# Nanobody variants against Aquifex aeolicus RNA 2',3'-cyclic phosphodiesterase

The target was RNA 2',3'-cyclic phosphodiesterase from Aquifex aeolicus.

Target sequence: MKVVRAFVGFFTSKSINEVAERIKKEVDLKIMGKWVEPQNVHMTLQFLGDITEAQAIEVIKNLQEISKKNIPFRIKYKGLGVFPDVKRPRVLWIGVSEGANKLTNLAKEVARLNAKKGIIPKNSKNFVPHVTICRIKSYDRKTLNELLRKYRTVEFGEDEVNKIALISSTLTSVGPIYTVVEEFYLGG

Starting nanobody, numbered sequentially along the chain: QVQLVESGGGMVQPGGSLRLSCAASGMTFWYHDMSWVRRAPGKGPEWVSSIDPSGEWTYYADSVKGRFTISRDNAKNTLYLQMNSLKPEDTALYYCARDMTTWGWDSDYDHWGQGTQVTVSS

Co-folded model of the target and the binder:
Amino acid sequence: MKVVRAFVGFFTSKSINEVAERIKKEVDLKIMGKWVEPQNVHMTLQFLGDITEAQAIEVIKNLQEISKKNIPFRIKYKGLGVFPDVKRPRVLWIGVSEGANKLTNLAKEVARLNAKKGIIPKNSKNFVPHVTICRIKSYDRKTLNELLRKYRTVEFGEDEVNKIALISSTLTSVGPIYTVVEEFYLGG
Amino acid sequence: QVQLVESGGGMVQPGGSLRLSCAASGMTFWYHDMSWVRRAPGKGPEWVSSIDPSGEWTYYADSVKGRFTISRDNAKNTLYLQMNSLKPEDTALYYCARDMTTWGWDSDYDHWGQGTQVTVSS
């Protein structure tokens, strides 16, 4: 049975997509890793891992239902954070201020409907709306702490969340390739 | 079904070495971050080390840096932990875990093995 690596989410607008390049330049090699290219910048609502074609069909049906019950909403991107924590930072990300609760509710709805079809997320007790900009390989501790402090209250831009998609990913030697399997506009 | 099976534990004197293995099945191994987590007697889980899907990027707890080396063989679906210069405080049950940290703000592991016991004593 064929499987695909997939997640539910959406790609971010052009205004936020270049933040990774700007931060990379600002830190001048004192934070090194895989900085996310503009075309790959996205918001993940639910990581699905490996799913079968039958499971993908069920996810698509669920996304269609969810899209009918939700209207477009604005989000504002604010602040920088790391996962899992500042003592062992592995992911540098942009946070969400306005619209974070709506994103969280949307992610919970996605997870709930998929769980009814046996597609259960393996983690995510606490969904944190975020946009990954760097998978960190090495870092200078002072530089990272100063960066997080400097950007705590900085707004990077905004988006209108007006669609959700099932996106498949293929890891290649030059990075991930993302393919939209199916997308639905909010508001029906 | 995802299965993670650890092996290679045992009893060793301080200063000794052990190599742990974790055989993964029921998953696309090369796509996932993987971690070693240990649980010492009377203590909760402690993160030890993590490795990215490609195997190029490795991360270590301060307590094991320089002594432990994480690696993976994606062709064999196997995760490894080379443990050198072992100390009595390394005594613990060592678990292989599929690491979902990059998908949320909390460090989460969605699958665990049964663990392999490492005992460091004279």

All structures, and all gains, losses and ties in binding, were computed rather than measured.

## 1. S50Q/W103I

The S50Q/W103I variant looked about level with the starting design in the predictions. In CDR2, Gln50 lay against target Arg90, to which Ser50 had hydrogen-bonded, while in CDR3, Ile103 preserved the tryptophan's contact with target Phe47. New CDR1 contacts with target Val3, Val4 and Asp50 may have offset losses that included the salt bridge from binder Asp99 to Arg90. The starting design remained the reference.

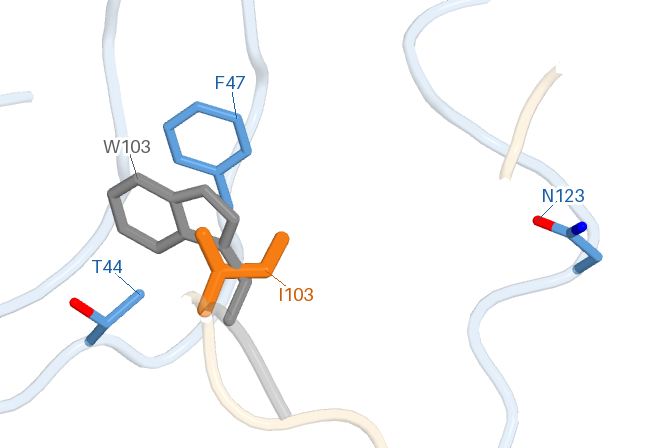
W103I with target Thr44, Phe47 and Asn123, showing the old side chain in gray, the new in orange and target residues in blue. Throughout, dashed lines are the polar contacts of just the one model drawn; only those that persist from model to model count as bonds in the text.

## 2. W57Q/W103L

W57Q/W103L was tried; predicted binding dropped. Trp57 in CDR2 had covered target Gly33, Lys34 and Arg135 through Lys137, and Trp103 had rested on target Phe47. The variant could not be placed reliably and was discarded. Losing the broad ring at 57 was a plausible cause, although neither change was isolated.

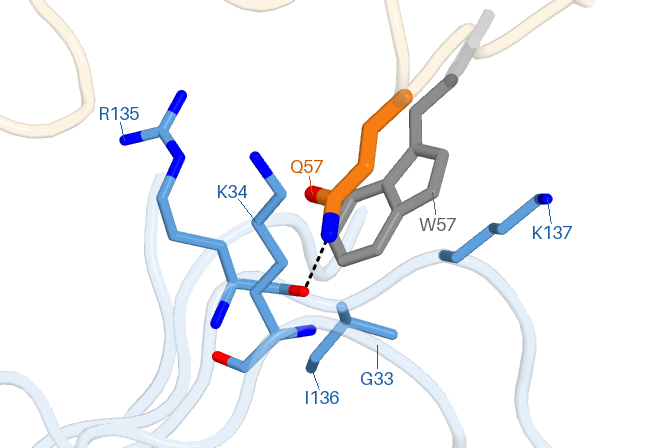
W57Q with target Gly33, Lys34, Arg135, Ile136 and Lys137.

## 3. R98F

According to the model, R98F probably impaired recognition of the target. Arg98, at the base of CDR3, had made no persistent target contact, and the variant had no dependable bound structure, so contacts did not explain the result. The arginine, which may support the loop's shape, was retained.

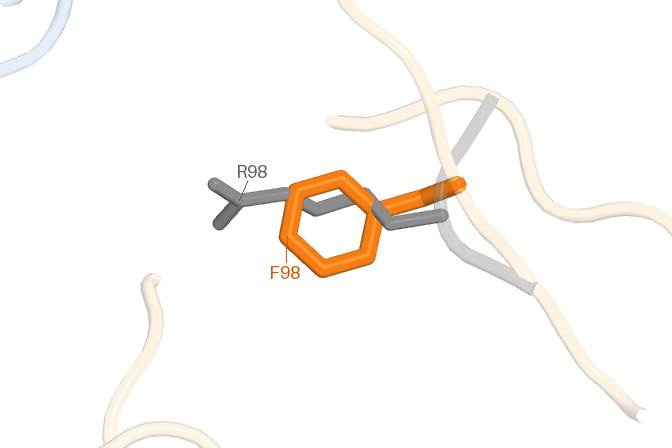
R98F, with the old binder laid onto the new pose and no target residue near enough to draw.

## 4. M27Y/S50T

The M27Y/S50T variant appeared to be a slight improvement in the model and became the reference. Tyr27 in CDR1 only grazed target Asp50, as methionine had. Thr50 replaced serine's hydrogen bond to target Arg90 with packing, while binder Trp57 lost contact with target Arg135. Threonine's extra methyl group may suit the arginine's aliphatic stem, but the small gain could not be assigned to either change.

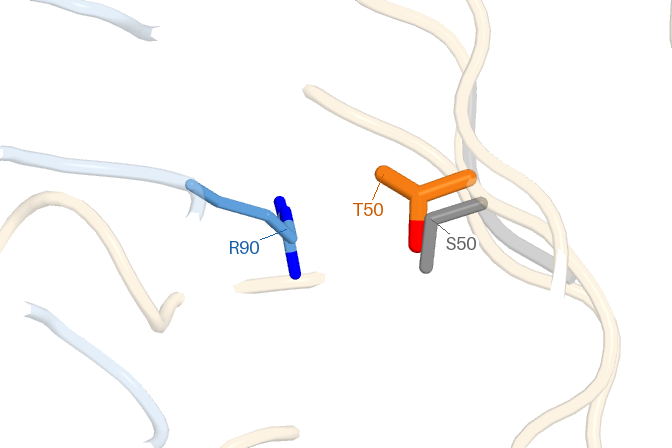
S50T beside target Arg90.

## 5. T50S/Y109N

When T50S/Y109N was tried, modelled binding fell sharply. Thr50 had leaned on target Arg90, whereas Tyr109 in CDR3 had only brushed target Arg88. No reliable complex emerged, and the reference stood. Because serine had been tolerated at 50 in the starting design, suspicion fell on the loss of Tyr109, perhaps a support for CDR3.

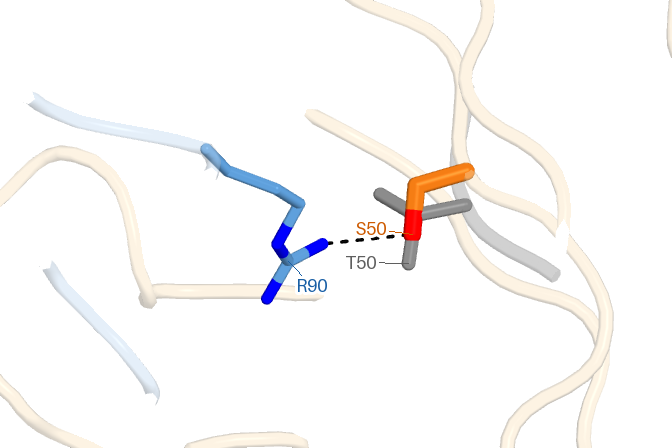
T50S beside target Arg90.

## 6. H32L/T101Y

Per the model, H32L/T101Y probably impaired recognition severely, and it was not kept. His32 in CDR1 had contacted target Phe47, and Thr101 in CDR3 had sat against target Phe83 and Pro84. The new residues could not be located with confidence. Tyrosine may have been too bulky there, or the loss of the polar histidine may have mattered.

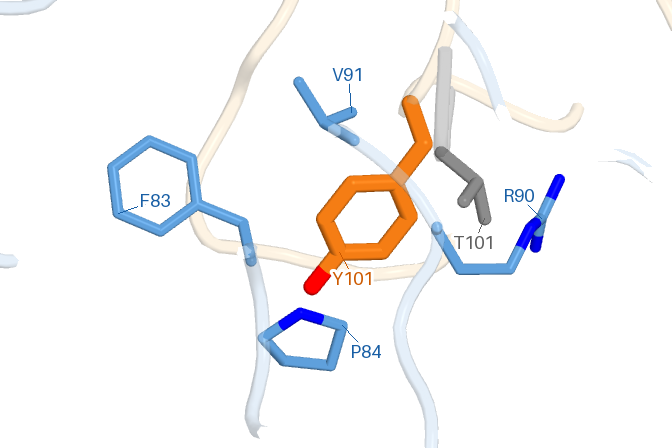
T101Y with target Phe83, Pro84, Arg90 and Val91, the old binder laid onto the new pose.

## 7. T50S/W103G

The T50S/W103G variant looked like a step backward in the predictions and was set aside. Thr50 had met target Arg90, and Trp103 had spread across target Arg5, Phe7 and Phe47; the variant's own placement was uncertain. Unlike the isoleucine tolerated earlier, glycine offered no hydrophobic side chain and may have loosened CDR3, although T50S could also have contributed.

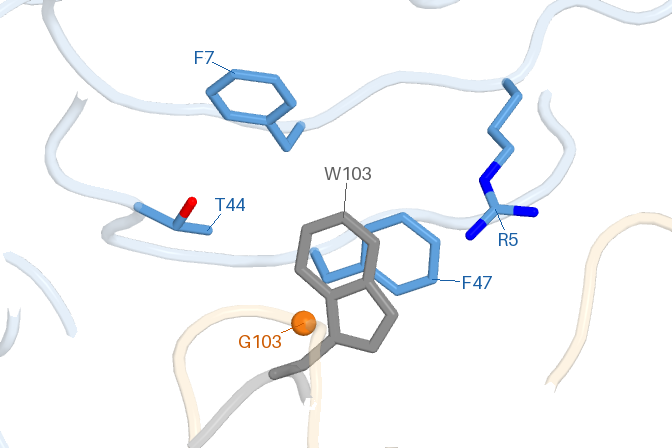
W103G with target Arg5, Phe7, Thr44 and Phe47.

## 8. H32E/T101Q

H32E/T101Q was tried; computed binding declined, leaving the reference unchanged. The changes put a charge where His32 had met target Phe47 and a longer polar chain where Thr101 had met target Phe83 and Pro84. Either might suit these nonpolar partners poorly, but no trustworthy bound structure was available to show it.

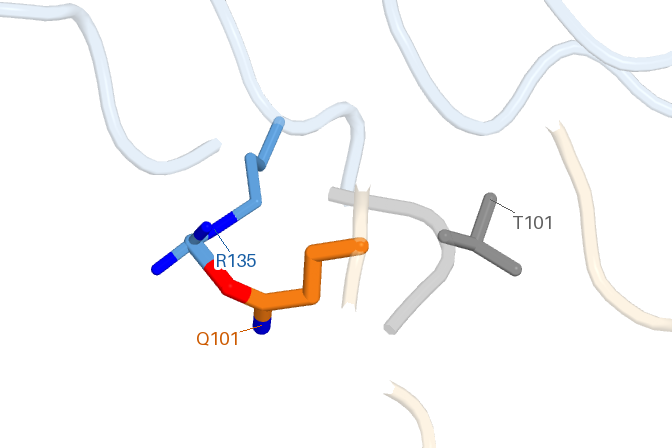
T101Q with target Arg135, the old binder laid onto the new pose.

## 9. W57Y/T101A

In the model, W57Y/T101A probably enhanced recognition, and it became the reference. Trp57 had contacted target Gly33 and Lys137; Tyr57 kept both, added Arg135 and Ile136, and hydrogen-bonded to the Lys34 backbone. Ala101 retained target Pro84 but gave up Phe83. Elsewhere, binder Glu56 gained a salt bridge to Lys137, while binder Trp30 lost contact with target Leu171 and binder Thr102 lost a hydrogen bond to Arg135. Tyrosine's pairing of a ring with a hydroxyl appeared to suit this patch, though alanine may have shared the credit.

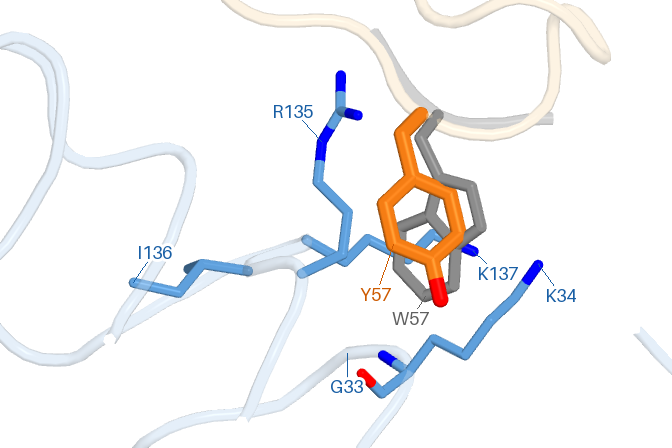
W57Y with target Gly33, Lys34, Arg135, Ile136 and Lys137.

## 10. Y57W/G104N

The Y57W/G104N variant emerged as a large predicted setback and was dropped. It removed the tyrosine that had bonded to the backbone of target Lys34 and enlarged Gly104 in CDR3, which had skirted target Phe83, Asn126, Phe127, Val128 and His130. No convincing pose was found. Since earlier references had accommodated Trp57, crowding or backbone strain at 104 seemed the likelier main cause.

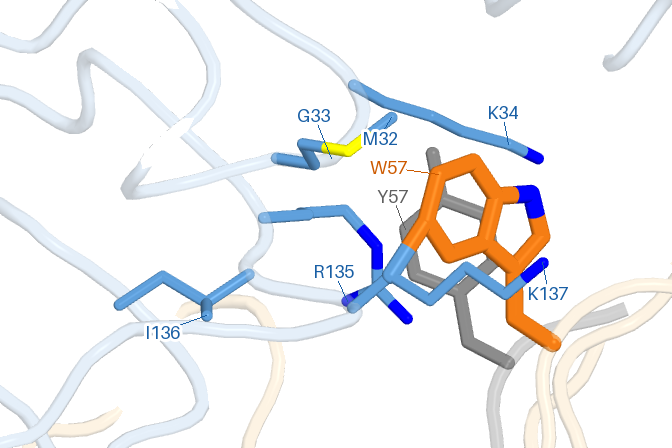
Y57W with target Met32 through Lys34 and Arg135 through Lys137.

## 11. Y57W/A101G

With Y57W/A101G, predicted binding dropped steeply, and the reference was kept. Tyr57, with its bond to target Lys34, was again replaced, and position 101 lost the methyl group next to target Pro84. The binding geometry was unresolved. Glycine may have cost both packing and loop rigidity, compounding any penalty at 57.

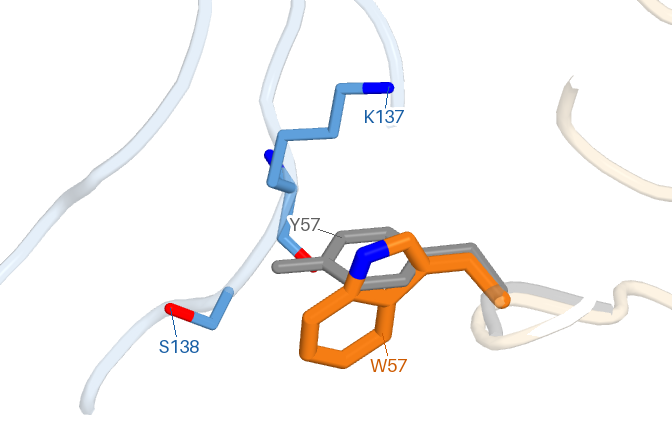
Y57W with target Lys137 and Ser138, the old binder laid onto the new pose.

## 12. S107K

According to the model, S107K probably enhanced recognition greatly, and it became the reference. Ser107 in CDR3 had lacked a stable partner, whereas Lys107 lay along target Asn123 and hydrogen-bonded to it. Binder Tyr31 and Pro53 also gained contacts with target Val4 and Leu171, respectively, and binder His32 formed a hydrogen bond to target Asp50. Lysine's length and terminal amine apparently let it engage a target loop beyond serine's reach.

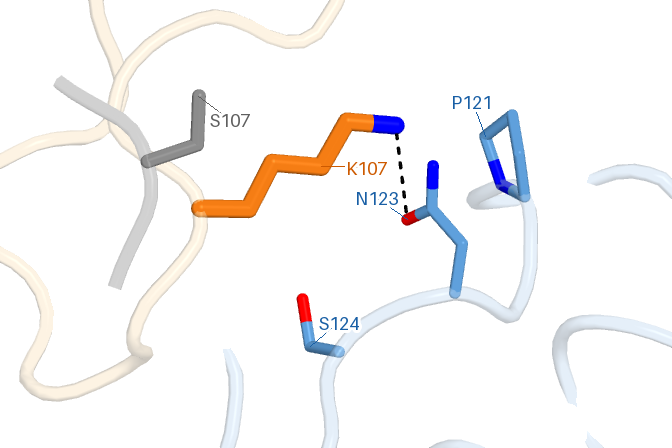
S107K with target Pro121, Asn123 and Ser124.

## 13. E56K

The E56K variant looked like a major step backward in the model and was rejected. Glu56 in CDR2 had made only marginal contact with target Lys137 in this reference, and Lys56 found no steady partner. Binder Thr28 lost its hydrogen bonds to target Asp50, while binder Tyr31 gained one and left target Val4. Repulsion from Lys137 may have shifted the nanobody, although the faint original contact made this uncertain.

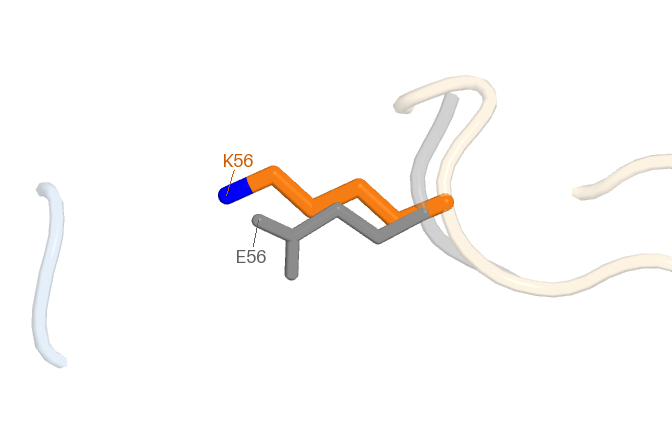
E56K, with no target residue near enough to draw.

## 14. T28N/Y109H

T28N/Y109H was tried; computed binding fell far below that of the reference, which was retained. Asn28 in CDR1 kept threonine's hydrogen bonds and packing with target Asp50, while His109 lost tyrosine's light contact with target Arg88. Binder Tyr31 lost its Val4 contact and backbone bond to Arg5 on the target, and binder His32 its bond to Asp50. This weakening of CDR1 may have outweighed gains such as a salt bridge from binder Asp62 to target Arg141, but either change could have been responsible.

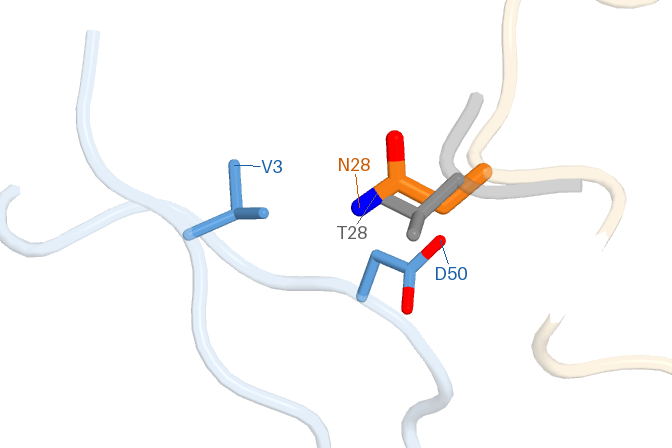
T28N with target Val3 and Asp50.

## 15. T28L

Per the model, T28L probably caused a severe loss of recognition, and it was not carried forward. Leu28 rested against target Val3 and Asp50 and kept its backbone hydrogen bond to Asp50, but could not supply threonine's side-chain bond. Binder Tyr31 lost its backbone bond to target Arg5, and binder Pro53 and Met100 left target Leu171 and Phe47, respectively. New CDR3 contacts with target Asn123 and Ser124 did not compensate, suggesting that Asp50 was better served by a compact hydroxyl-bearing neighbor.

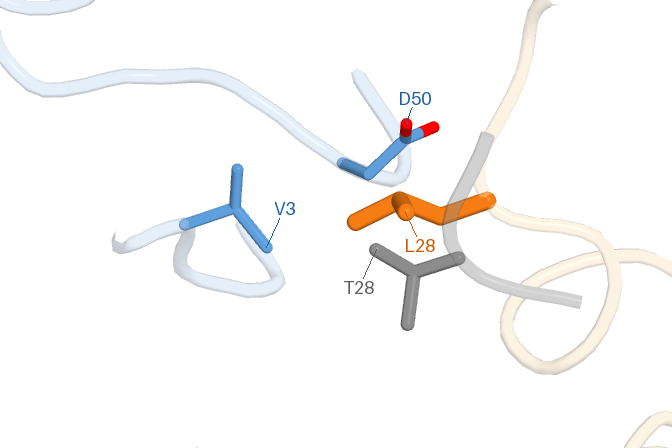
T28L with target Val3 and Asp50.

## Final design

The best design overall was variant 12, which carried M27Y/S50T/W57Y/T101A/S107K. It had a confidently modelled interface and was predicted to bind far better than the starting nanobody.

Final sequence: QVQLVESGGGMVQPGGSLRLSCAASGYTFWYHDMSWVRRAPGKGPEWVSTIDPSGEYTYYADSVKGRFTISRDNAKNTLYLQMNSLKPEDTALYYCARDMATWGWDKDYDHWGQGTQVTVSS

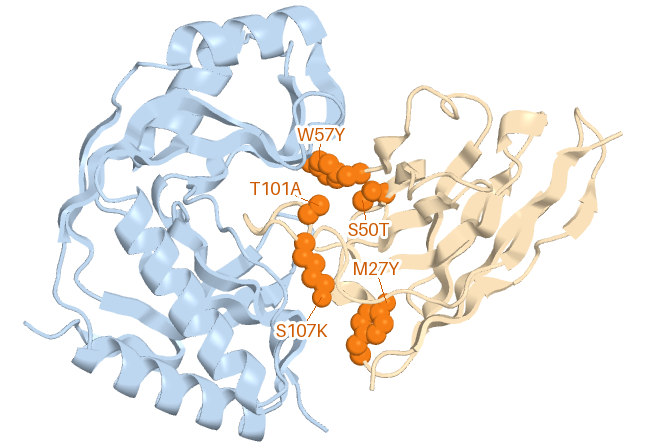
The final complex, with the target in pale blue, the binder in pale orange and side chains differing from the start as orange spheres.

## What the predictions favored

In CDR1, the predictions favored hydrogen-bond donors around target Asp50, supplied by Thr28 and His32, with aromatic Tyr31 against target Val3 through Arg5. In CDR2, they favored Tyr57 and Tyr59, which combined ring packing with hydrogen bonds to the target backbone. Acidic binder residues met the target's arginines: Asp33 paired with Arg90 and Arg135, Asp99 with Arg90, and Asp108 with Arg88.

In CDR3, the clearest preference was for a long donor, lysine, at 107, reaching target Asn123. Hydrophobic Met100 and Trp103 covered target Phe47, while Trp105 and Asp106 held the target loop around Asn126. Several of these anchors, including Trp105 and Asp106, were never varied, so their importance was inferred from contacts alone.

Single changes argued against leucine at binder position 28, lysine at 56 and phenylalanine at 98. Paired changes suggested, less firmly, keeping Gly104, Tyr109 and a small side chain at 101, and avoiding glutamine at 57 or glycine at 101 and 103. In these predictions, having little contact with the target did not make a residue safe to replace.